Scientist: Our target is a TlpA family protein disulfide reductase from Chitinophagales. The site is made mostly of loops, and the binder is a 64-residue miniprotein with three helices.

Target sequence: MRKSLLIFLGTLLSTSVLSQELNIVSYQELEKIISASPGKPRLINLWATWCKPCVEEMPYFLTAQERYKDKVEFIFVSLDFMSQTPKVKEMIKKLSMQGTLVQLNEPGGDWINKLDKNWSGAIPYTVLYLPNGEIKEHYDAFSSLEDLITFIDTHFSK

Starting binder: DEEIRAILEKYGFPYDVVVQYLLSYPDIDPEEFLKEQFKDELSEEEKEEIEEFIEEIRKARAAQ

A model of the two together, with the target as the first chain:
Amino acid sequence: MRKSLLIFLGTLLSTSVLSQELNIVSYQELEKIISASPGKPRLINLWATWCKPCVEEMPYFLTAQERYKDKVEFIFVSLDFMSQTPKVKEMIKKLSMQGTLVQLNEPGGDWINKLDKNWSGAIPYTVLYLPNGEIKEHYDAFSSLEDLITFIDTHFSK
Amino acid sequence: DEEIRAILEKYGFPYDVVVQYLLSYPDIDPEEFLKEQFKDELSEEEKEEIEEFIEEIRKARAAQ
């Protein structure tokens, strides 16, 4: 009689059908995510809910993501504080963001130079990892969908 | 500055990202921005350091 487990089976609705999953990652875990599909271009976007130009350009990425479905992996990395995770989730829903969605939890700032020695830390920041090992950076926001598509197409053709 | 960097990075908010954002967008009130991000999580000592940082940002903006 010490282990009376009350198992309540309620109606099961999988939340995976209704929402995109946000994973909290260290910088080392982010590096593993970037490296997971080396035969594919991986486009990494660093953003935050408080970054107005990041949010304003996000529709360009969502349109580009449909254009390059199955050909380019899109990875969105939130730099929001851990206390703001609920706000990140709400913004993901509001913007209908899809793909690989992570929030960076990395104590210290050493990862900034590890990611890109020439980066000031300013967001938005986009980087494209190519299958041939080349890395292409875009500093600041994209001015248009066309600029984002040109950035991807110019480097995608090897 | 080393004290401010340590506080920001303790909470996972990189110093360089914060500085670049606040300097690039002078219409953003640094006090309102930082208080929204930290809410009530800072100690009284950490609040004093953040207030000094806010004044340094305002000073840097005035010199631009």

How do they meet?

Colleague: Every structure and outcome here is computed rather than measured. Binder Phe13, Tyr21, Phe33, Gln37 and Phe38 gather around two target aromatics, Trp50 and Phe81. Binder Val17 sits in a nonpolar patch beside target Leu79.

Scientist: Would you expect Q20K to help the binder engage the target?

Colleague: No, predicted engagement seems unaffected. Binder Gln20, in helix 2, rests against target Ser120 and Ala122. Lysine keeps only the Ala122 contact, but its long side chain may be an adequate stand-in. The starting design remains the incumbent, our best so far.

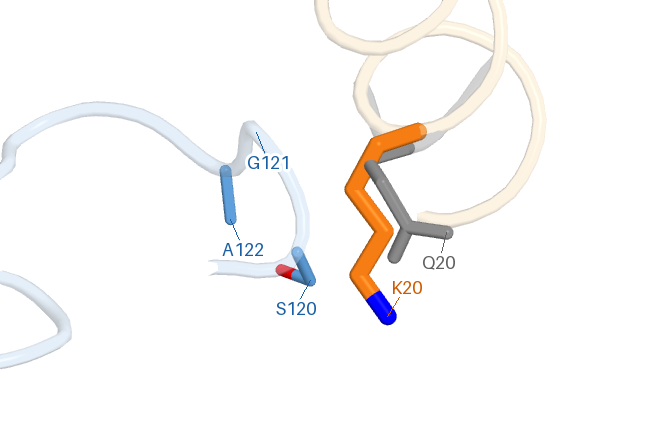
Q20K beside target Ser120, Gly121 and Ala122, with the old side chain gray, the new one orange and target residues blue. Each close-up shows one of several predicted models, with close polar atoms joined by dashes; the discussion ignores those that don't recur across predictions.

Scientist: What is the impact of F13V+Y21E on binding strength?

Colleague: Predicted strength drops sharply. In the incumbent, the binder's loop residue Phe13 touches target Trp50 and Phe81, while Tyr21 in helix 2 lies against target Trp50 and Cys51 and hydrogen-bonds to the Trp50 backbone. The mutant cannot be placed reliably. Losing two rings probably strips away nonpolar contact, though I can't apportion the blame.

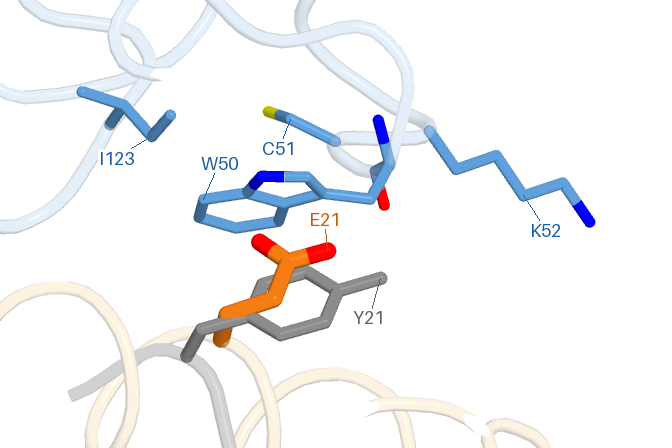
Y21E near target Trp50, Cys51, Lys52 and Ile123.

Scientist: Is the Y25S mutant worth pursuing?

Colleague: Not for binding, which is predicted to stay about the same. Binder Tyr25 reaches from a loop to target Pro53, and the shorter serine makes no lasting contact. That interaction appears dispensable, and the incumbent stays.

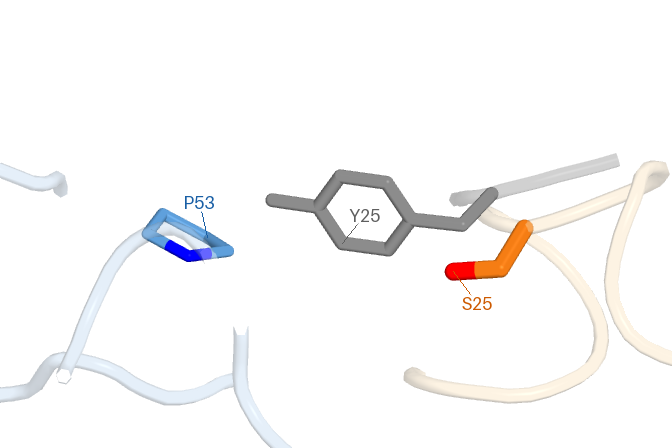
Y25S near target Pro53.

Scientist: Is binding lower or higher after F13W+Q37Y?

Colleague: Much lower, as modelled. Binder Phe13 and Gln37, the latter in helix 3, both lean on target Trp50 and Phe81. Enlarging both may overcrowd that shared surface, but the mutant's placement is too uncertain to check.

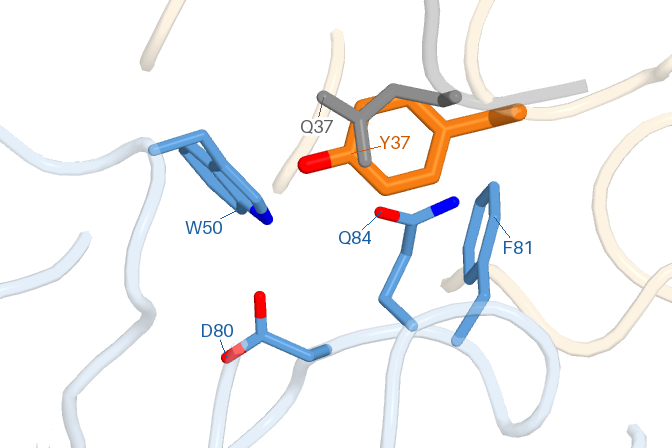
Q37Y with target Trp50, Asp80, Phe81 and Gln84.

Scientist: Is the interaction likely to be reinforced by F13G+V17I?

Colleague: Yes, the predicted gain is large. In helix 2, binder Ile17 keeps valine's contacts with target Trp50, Leu79, Gly121 and Ile123, and adds Trp111, Ile112 and Trp119. Its extra carbon plausibly fills this hydrophobic pocket better. Binder Gly13 only grazes target Phe81, but binder Leu8 and Val18 now reach that ring, perhaps because removing phenylalanine makes room. Contacts with target Cys51 and Pro53 are lost. Neither substitution can take sole credit, and both carry forward in the new incumbent.

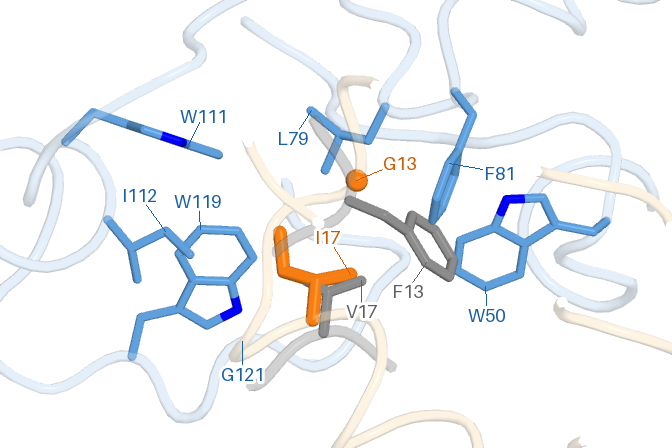
F13G+V17I among target Trp50, Leu79, Phe81, Trp111, Ile112 and Trp119.

Scientist: Should Y21E+E36N help engagement?

Colleague: No, it is expected to hinder it severely. The incumbent's Tyr21 covers target Trp50, and its Glu36 in helix 3 makes a backbone hydrogen bond to target Gln84. No dependable bound arrangement emerges for the mutant. Y21E recurs in a large loss, suggesting that a carboxylate suits the tryptophan surface poorly, although it has a companion substitution both times.

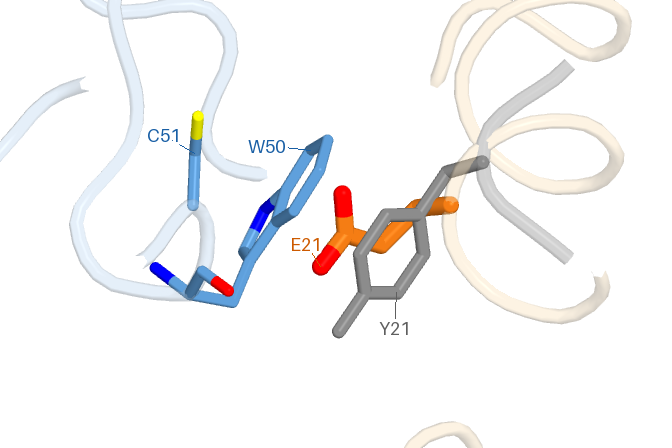
Y21E beside target Trp50 and Cys51.

Scientist: What does E9R+E41G do to binding strength?

Colleague: Computed strength falls steeply. Binder Glu9 in helix 1 skims target Pro107, Gly108 and Gly109, and arginine settles against Pro107. The binder's loop residue Glu41 brushes target Ser83, while glycine has no stable partner. Contacts are gained elsewhere too, so they don't explain the loss. Altered charge or a floppier loop might.

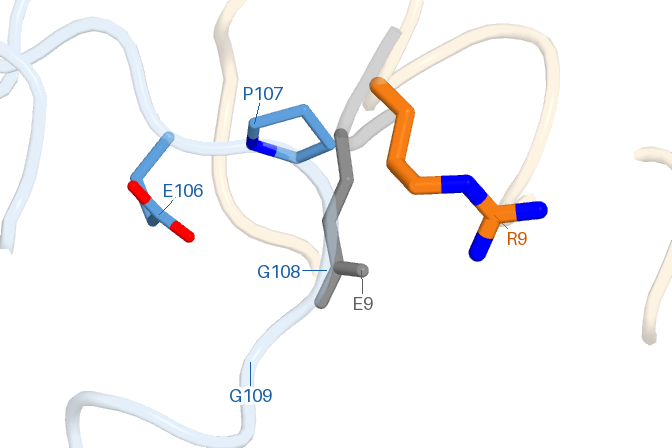
E9R along target Glu106, Pro107, Gly108 and Gly109.

Scientist: Is P14N worth pursuing for binding?

Colleague: Yes, it is predicted to bind better. In the binder's first loop, Pro14 touches target Trp111, whereas Asn14 touches Ile112. Binder Ile17 also loses its contact with target Trp119. Since proline restricts backbone angles, replacing it may let the loop settle more comfortably. The incumbent is now F13G+P14N+V17I.

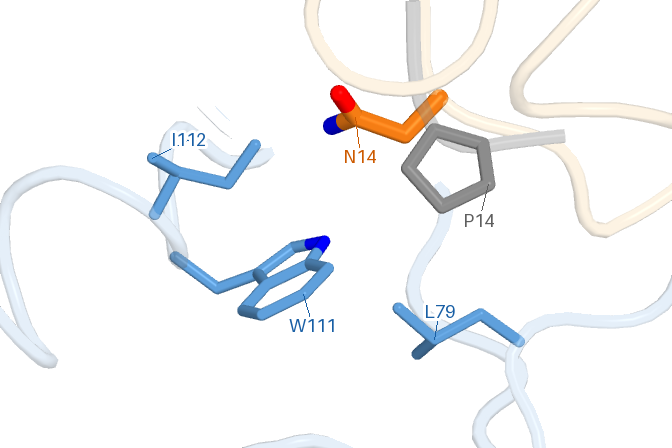
P14N near target Leu79, Trp111 and Ile112.

Scientist: Does binding go down or up with D16F+E41L?

Colleague: Far down, in the prediction. Binder Asp16 in helix 2 touches target Ile112 and sits near the similarly charged Asp110. Phenylalanine removes that possible repulsion but lies against target Gly108 and Gly109 instead. Binder Asn14 loses Ile112 too, and binder Glu9 loses its hydrogen bond to the Gly108 backbone. Binder Leu41, like glutamate, hardly reaches target Ser83. I suspect the rearrangement around position 16, but this pair doesn't isolate it.

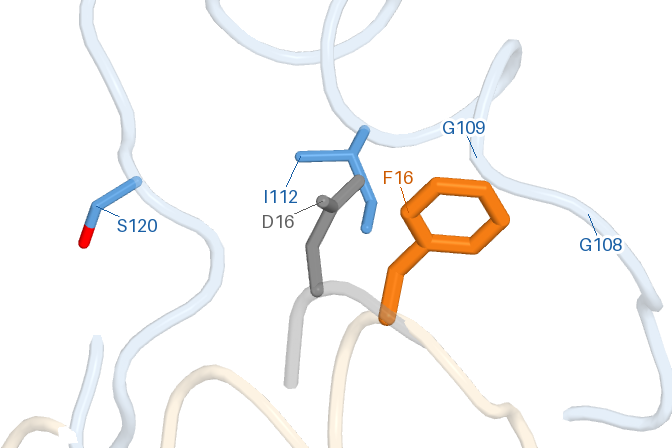
D16F with target Gly108, Gly109, Ile112 and Ser120.

Scientist: Is Q20S likely to reinforce the interaction?

Colleague: No, it is predicted to undermine it badly. The incumbent's Gln20 stretches across target Ser120, Gly121 and Ala122. Serine hydrogen-bonds to the Ser120 backbone and touches Gly121, but no longer reaches Ala122. Elsewhere, binder Asn14 leaves target Ile112 and several hydrogen bonds rearrange. The new bonds apparently cannot make up for what is lost.

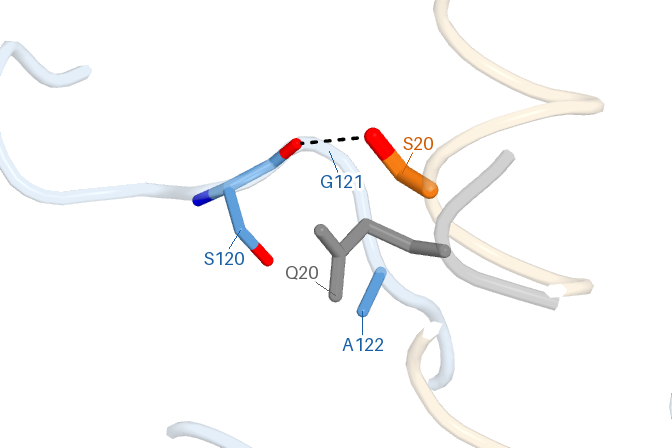
Q20S beside target Ser120, Gly121 and Ala122.

Scientist: Would you expect D16F+Q20S to help?

Colleague: No, modelled engagement is weaker, and the binder shifts on the target. Binder Phe16 keeps aspartate's contact with target Ile112 and adds Ser120 and Gly121. Binder Ser20 bonds to the Ser120 backbone and retains Gly121 and Ala122. However, helix 1 loses links to target Phe81, Met82 and Gly108. The loss is milder than with Q20S alone, perhaps because the ring covers surface that glutamine vacates. The incumbent stands.

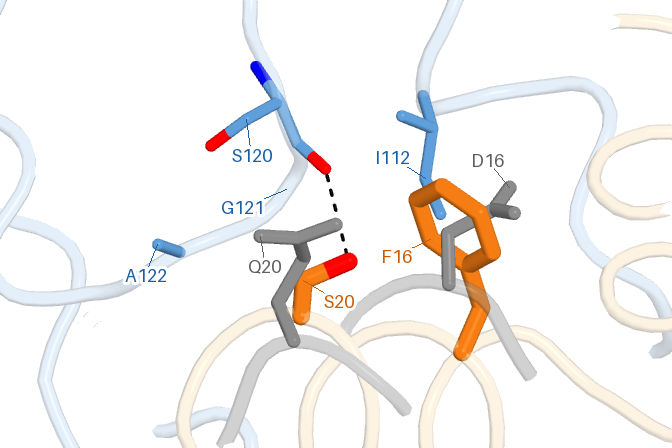
D16F+Q20S with target Ile112, Ser120, Gly121 and Ala122.

Scientist: How does I17M+Y25E affect binding strength?

Colleague: Predicted strength decreases greatly. The incumbent's Ile17 nestles among target Trp50, Leu79, Trp111, Ile112 and Gly121, while its Tyr25 scarcely meets target Pro53. The mutant has no trustworthy placement. Flexible methionine may fit the pocket less well than branched isoleucine, though the new charge at position 25 could also matter.

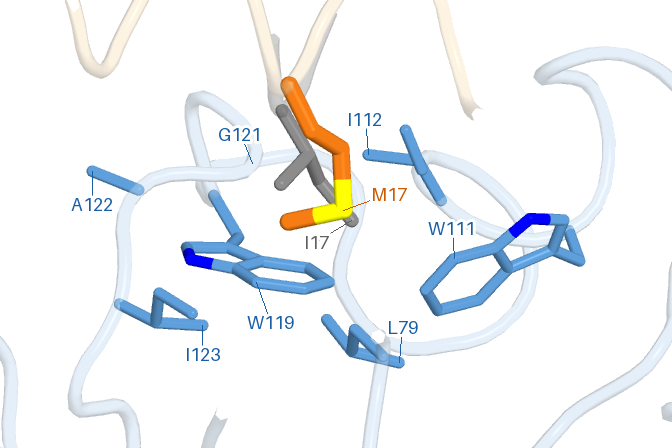
I17M among target Leu79, Trp111, Ile112, Trp119, Gly121 and Ile123.

Scientist: Is the L8I+Y21W mutant worth taking further?

Colleague: No, it is expected to bind far worse. In helix 1, binder Ile8 touches target Phe81 as leucine does. Binder Trp21 keeps contact with target Trp50 and adds Cys51, but lacks tyrosine's hydrogen bond to the Trp50 backbone. Binder Asn14 also loses target Ile112. An aromatic ring alone may be insufficient at position 21, although isoleucine's weaker preference for helices could contribute.

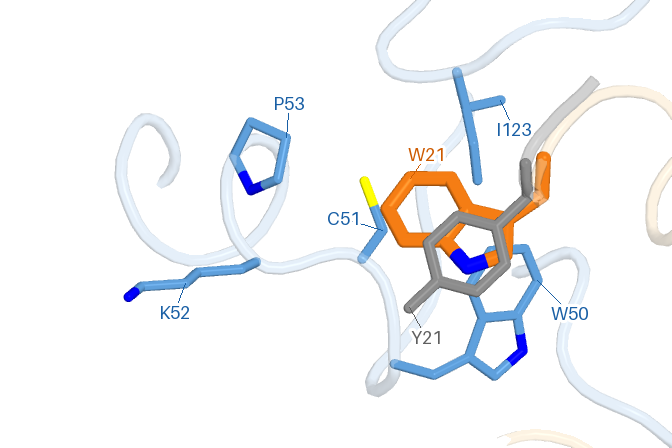
Y21W near target Trp50, Cys51, Lys52, Pro53 and Ile123.

Scientist: Is binding lower or higher after Q20L+Y25W?

Colleague: Predicted binding is much lower. Binder Leu20 covers target Ser120, Gly121 and Ala122 as glutamine does, and binder Trp25, like tyrosine, only brushes target Pro53. Binder Asn14 trades target Ile112 for a hydrogen bond to the Gly108 backbone. These modest changes don't readily explain the loss, though leucine may suit the loop's polar backbone poorly.

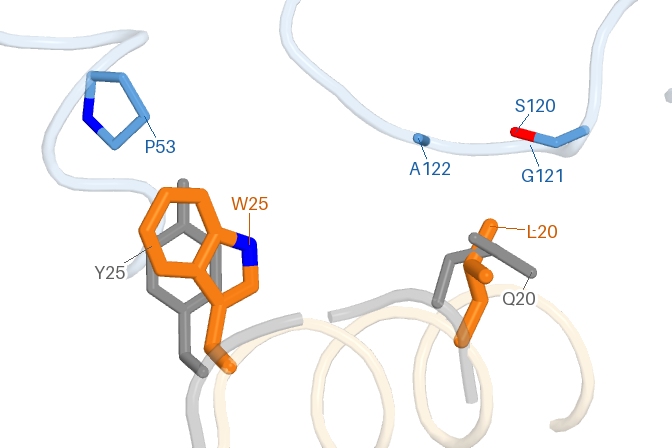
Q20L+Y25W with target Pro53, Ser120, Gly121 and Ala122.

Scientist: Is the interaction likely to be strengthened by L34F?

Colleague: No, the prediction is that it weakens greatly. Neither leucine nor phenylalanine at this helix 3 position holds a contact with the target, and no contacts disappear elsewhere. The interface offers no explanation, but the larger ring might disturb the binder's own packing.

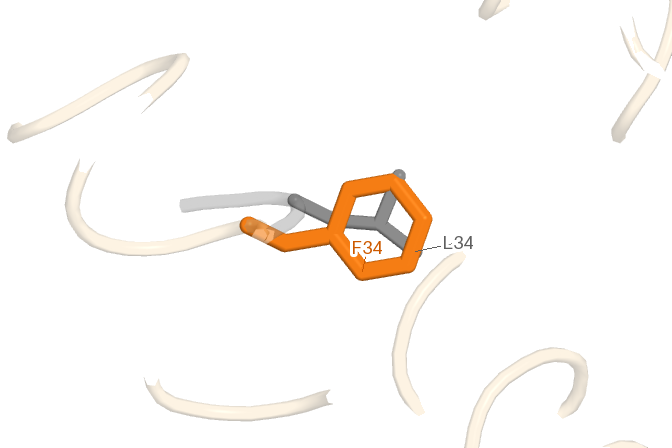
L34F in the binder, with no target residue close enough to draw.

Scientist: Would you expect D16F alone to help engagement?

Colleague: No, it is predicted to hinder it strongly. Binder Phe16 exchanges aspartate's contact with target Ile112 for Gly108 and Gly109, and the binder shifts. Binder Asn14 loses Ile112, while binder Glu9 and Glu36 lose their hydrogen bonds to target Gly108 and Gln84. So D16F needs no help from E41L to do harm. Accommodating the ring seems to cost more than relieving the charge repulsion gains.

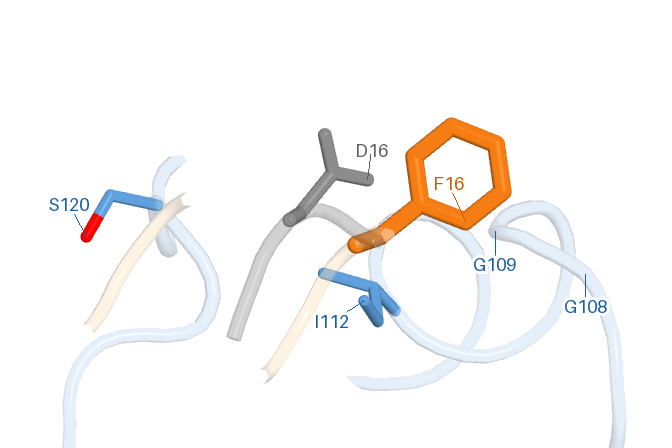
D16F beside target Gly108, Gly109, Ile112 and Ser120.

Scientist: Which design comes out best overall?

Colleague: The incumbent, F13G+P14N+V17I. It is predicted to bind far better than the start, with a confidently modelled interface.

Its sequence is: DEEIRAILEKYGGNYDIVVQYLLSYPDIDPEEFLKEQFKDELSEEEKEEIEEFIEEIRKARAAQ

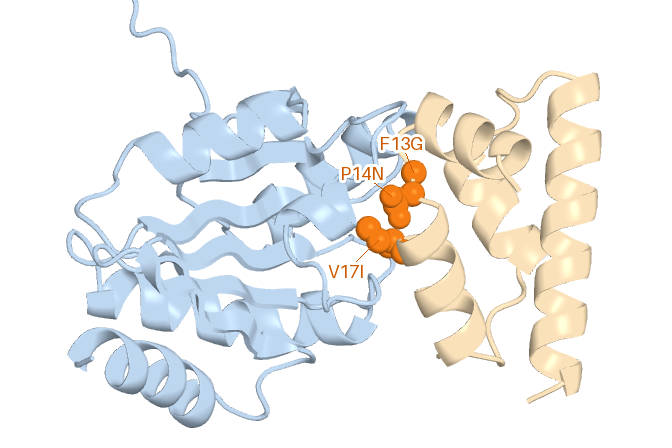
The whole final complex, with the target pale blue, the binder pale orange and side chains that differ from the start as orange spheres.

Scientist: What does this target want from a binder?

Colleague: The predictions favor nonpolar cover for target Trp50, Phe81 and the pocket by Leu79, Trp111 and Ile112. Binder Ile17 occupies that pocket, with its benefit seen together with a small Gly13. Binder Leu8, Val18, Gln37 and Phe38 surround Phe81, while binder Tyr21 and Phe33 cover Trp50. Tyrosine appears well suited at position 21 because it supplies both a ring and a hydrogen bond.

Around that center, they favor asparagine over proline at binder position 14 and a long polar side chain at 20, where lysine matches glutamine in the starting design. The ring at 25 looks optional in that same background.

They argue against phenylalanine at 16 or 34 and serine at 20, each costly alone. Glutamate or tryptophan at 21, methionine at 17 and added bulk at 13 and 37 also look unfavorable, though that evidence comes from paired substitutions. Several weaker mutants gain contacts, so the predictions favor substitutions that fit locally while preserving the surrounding interface.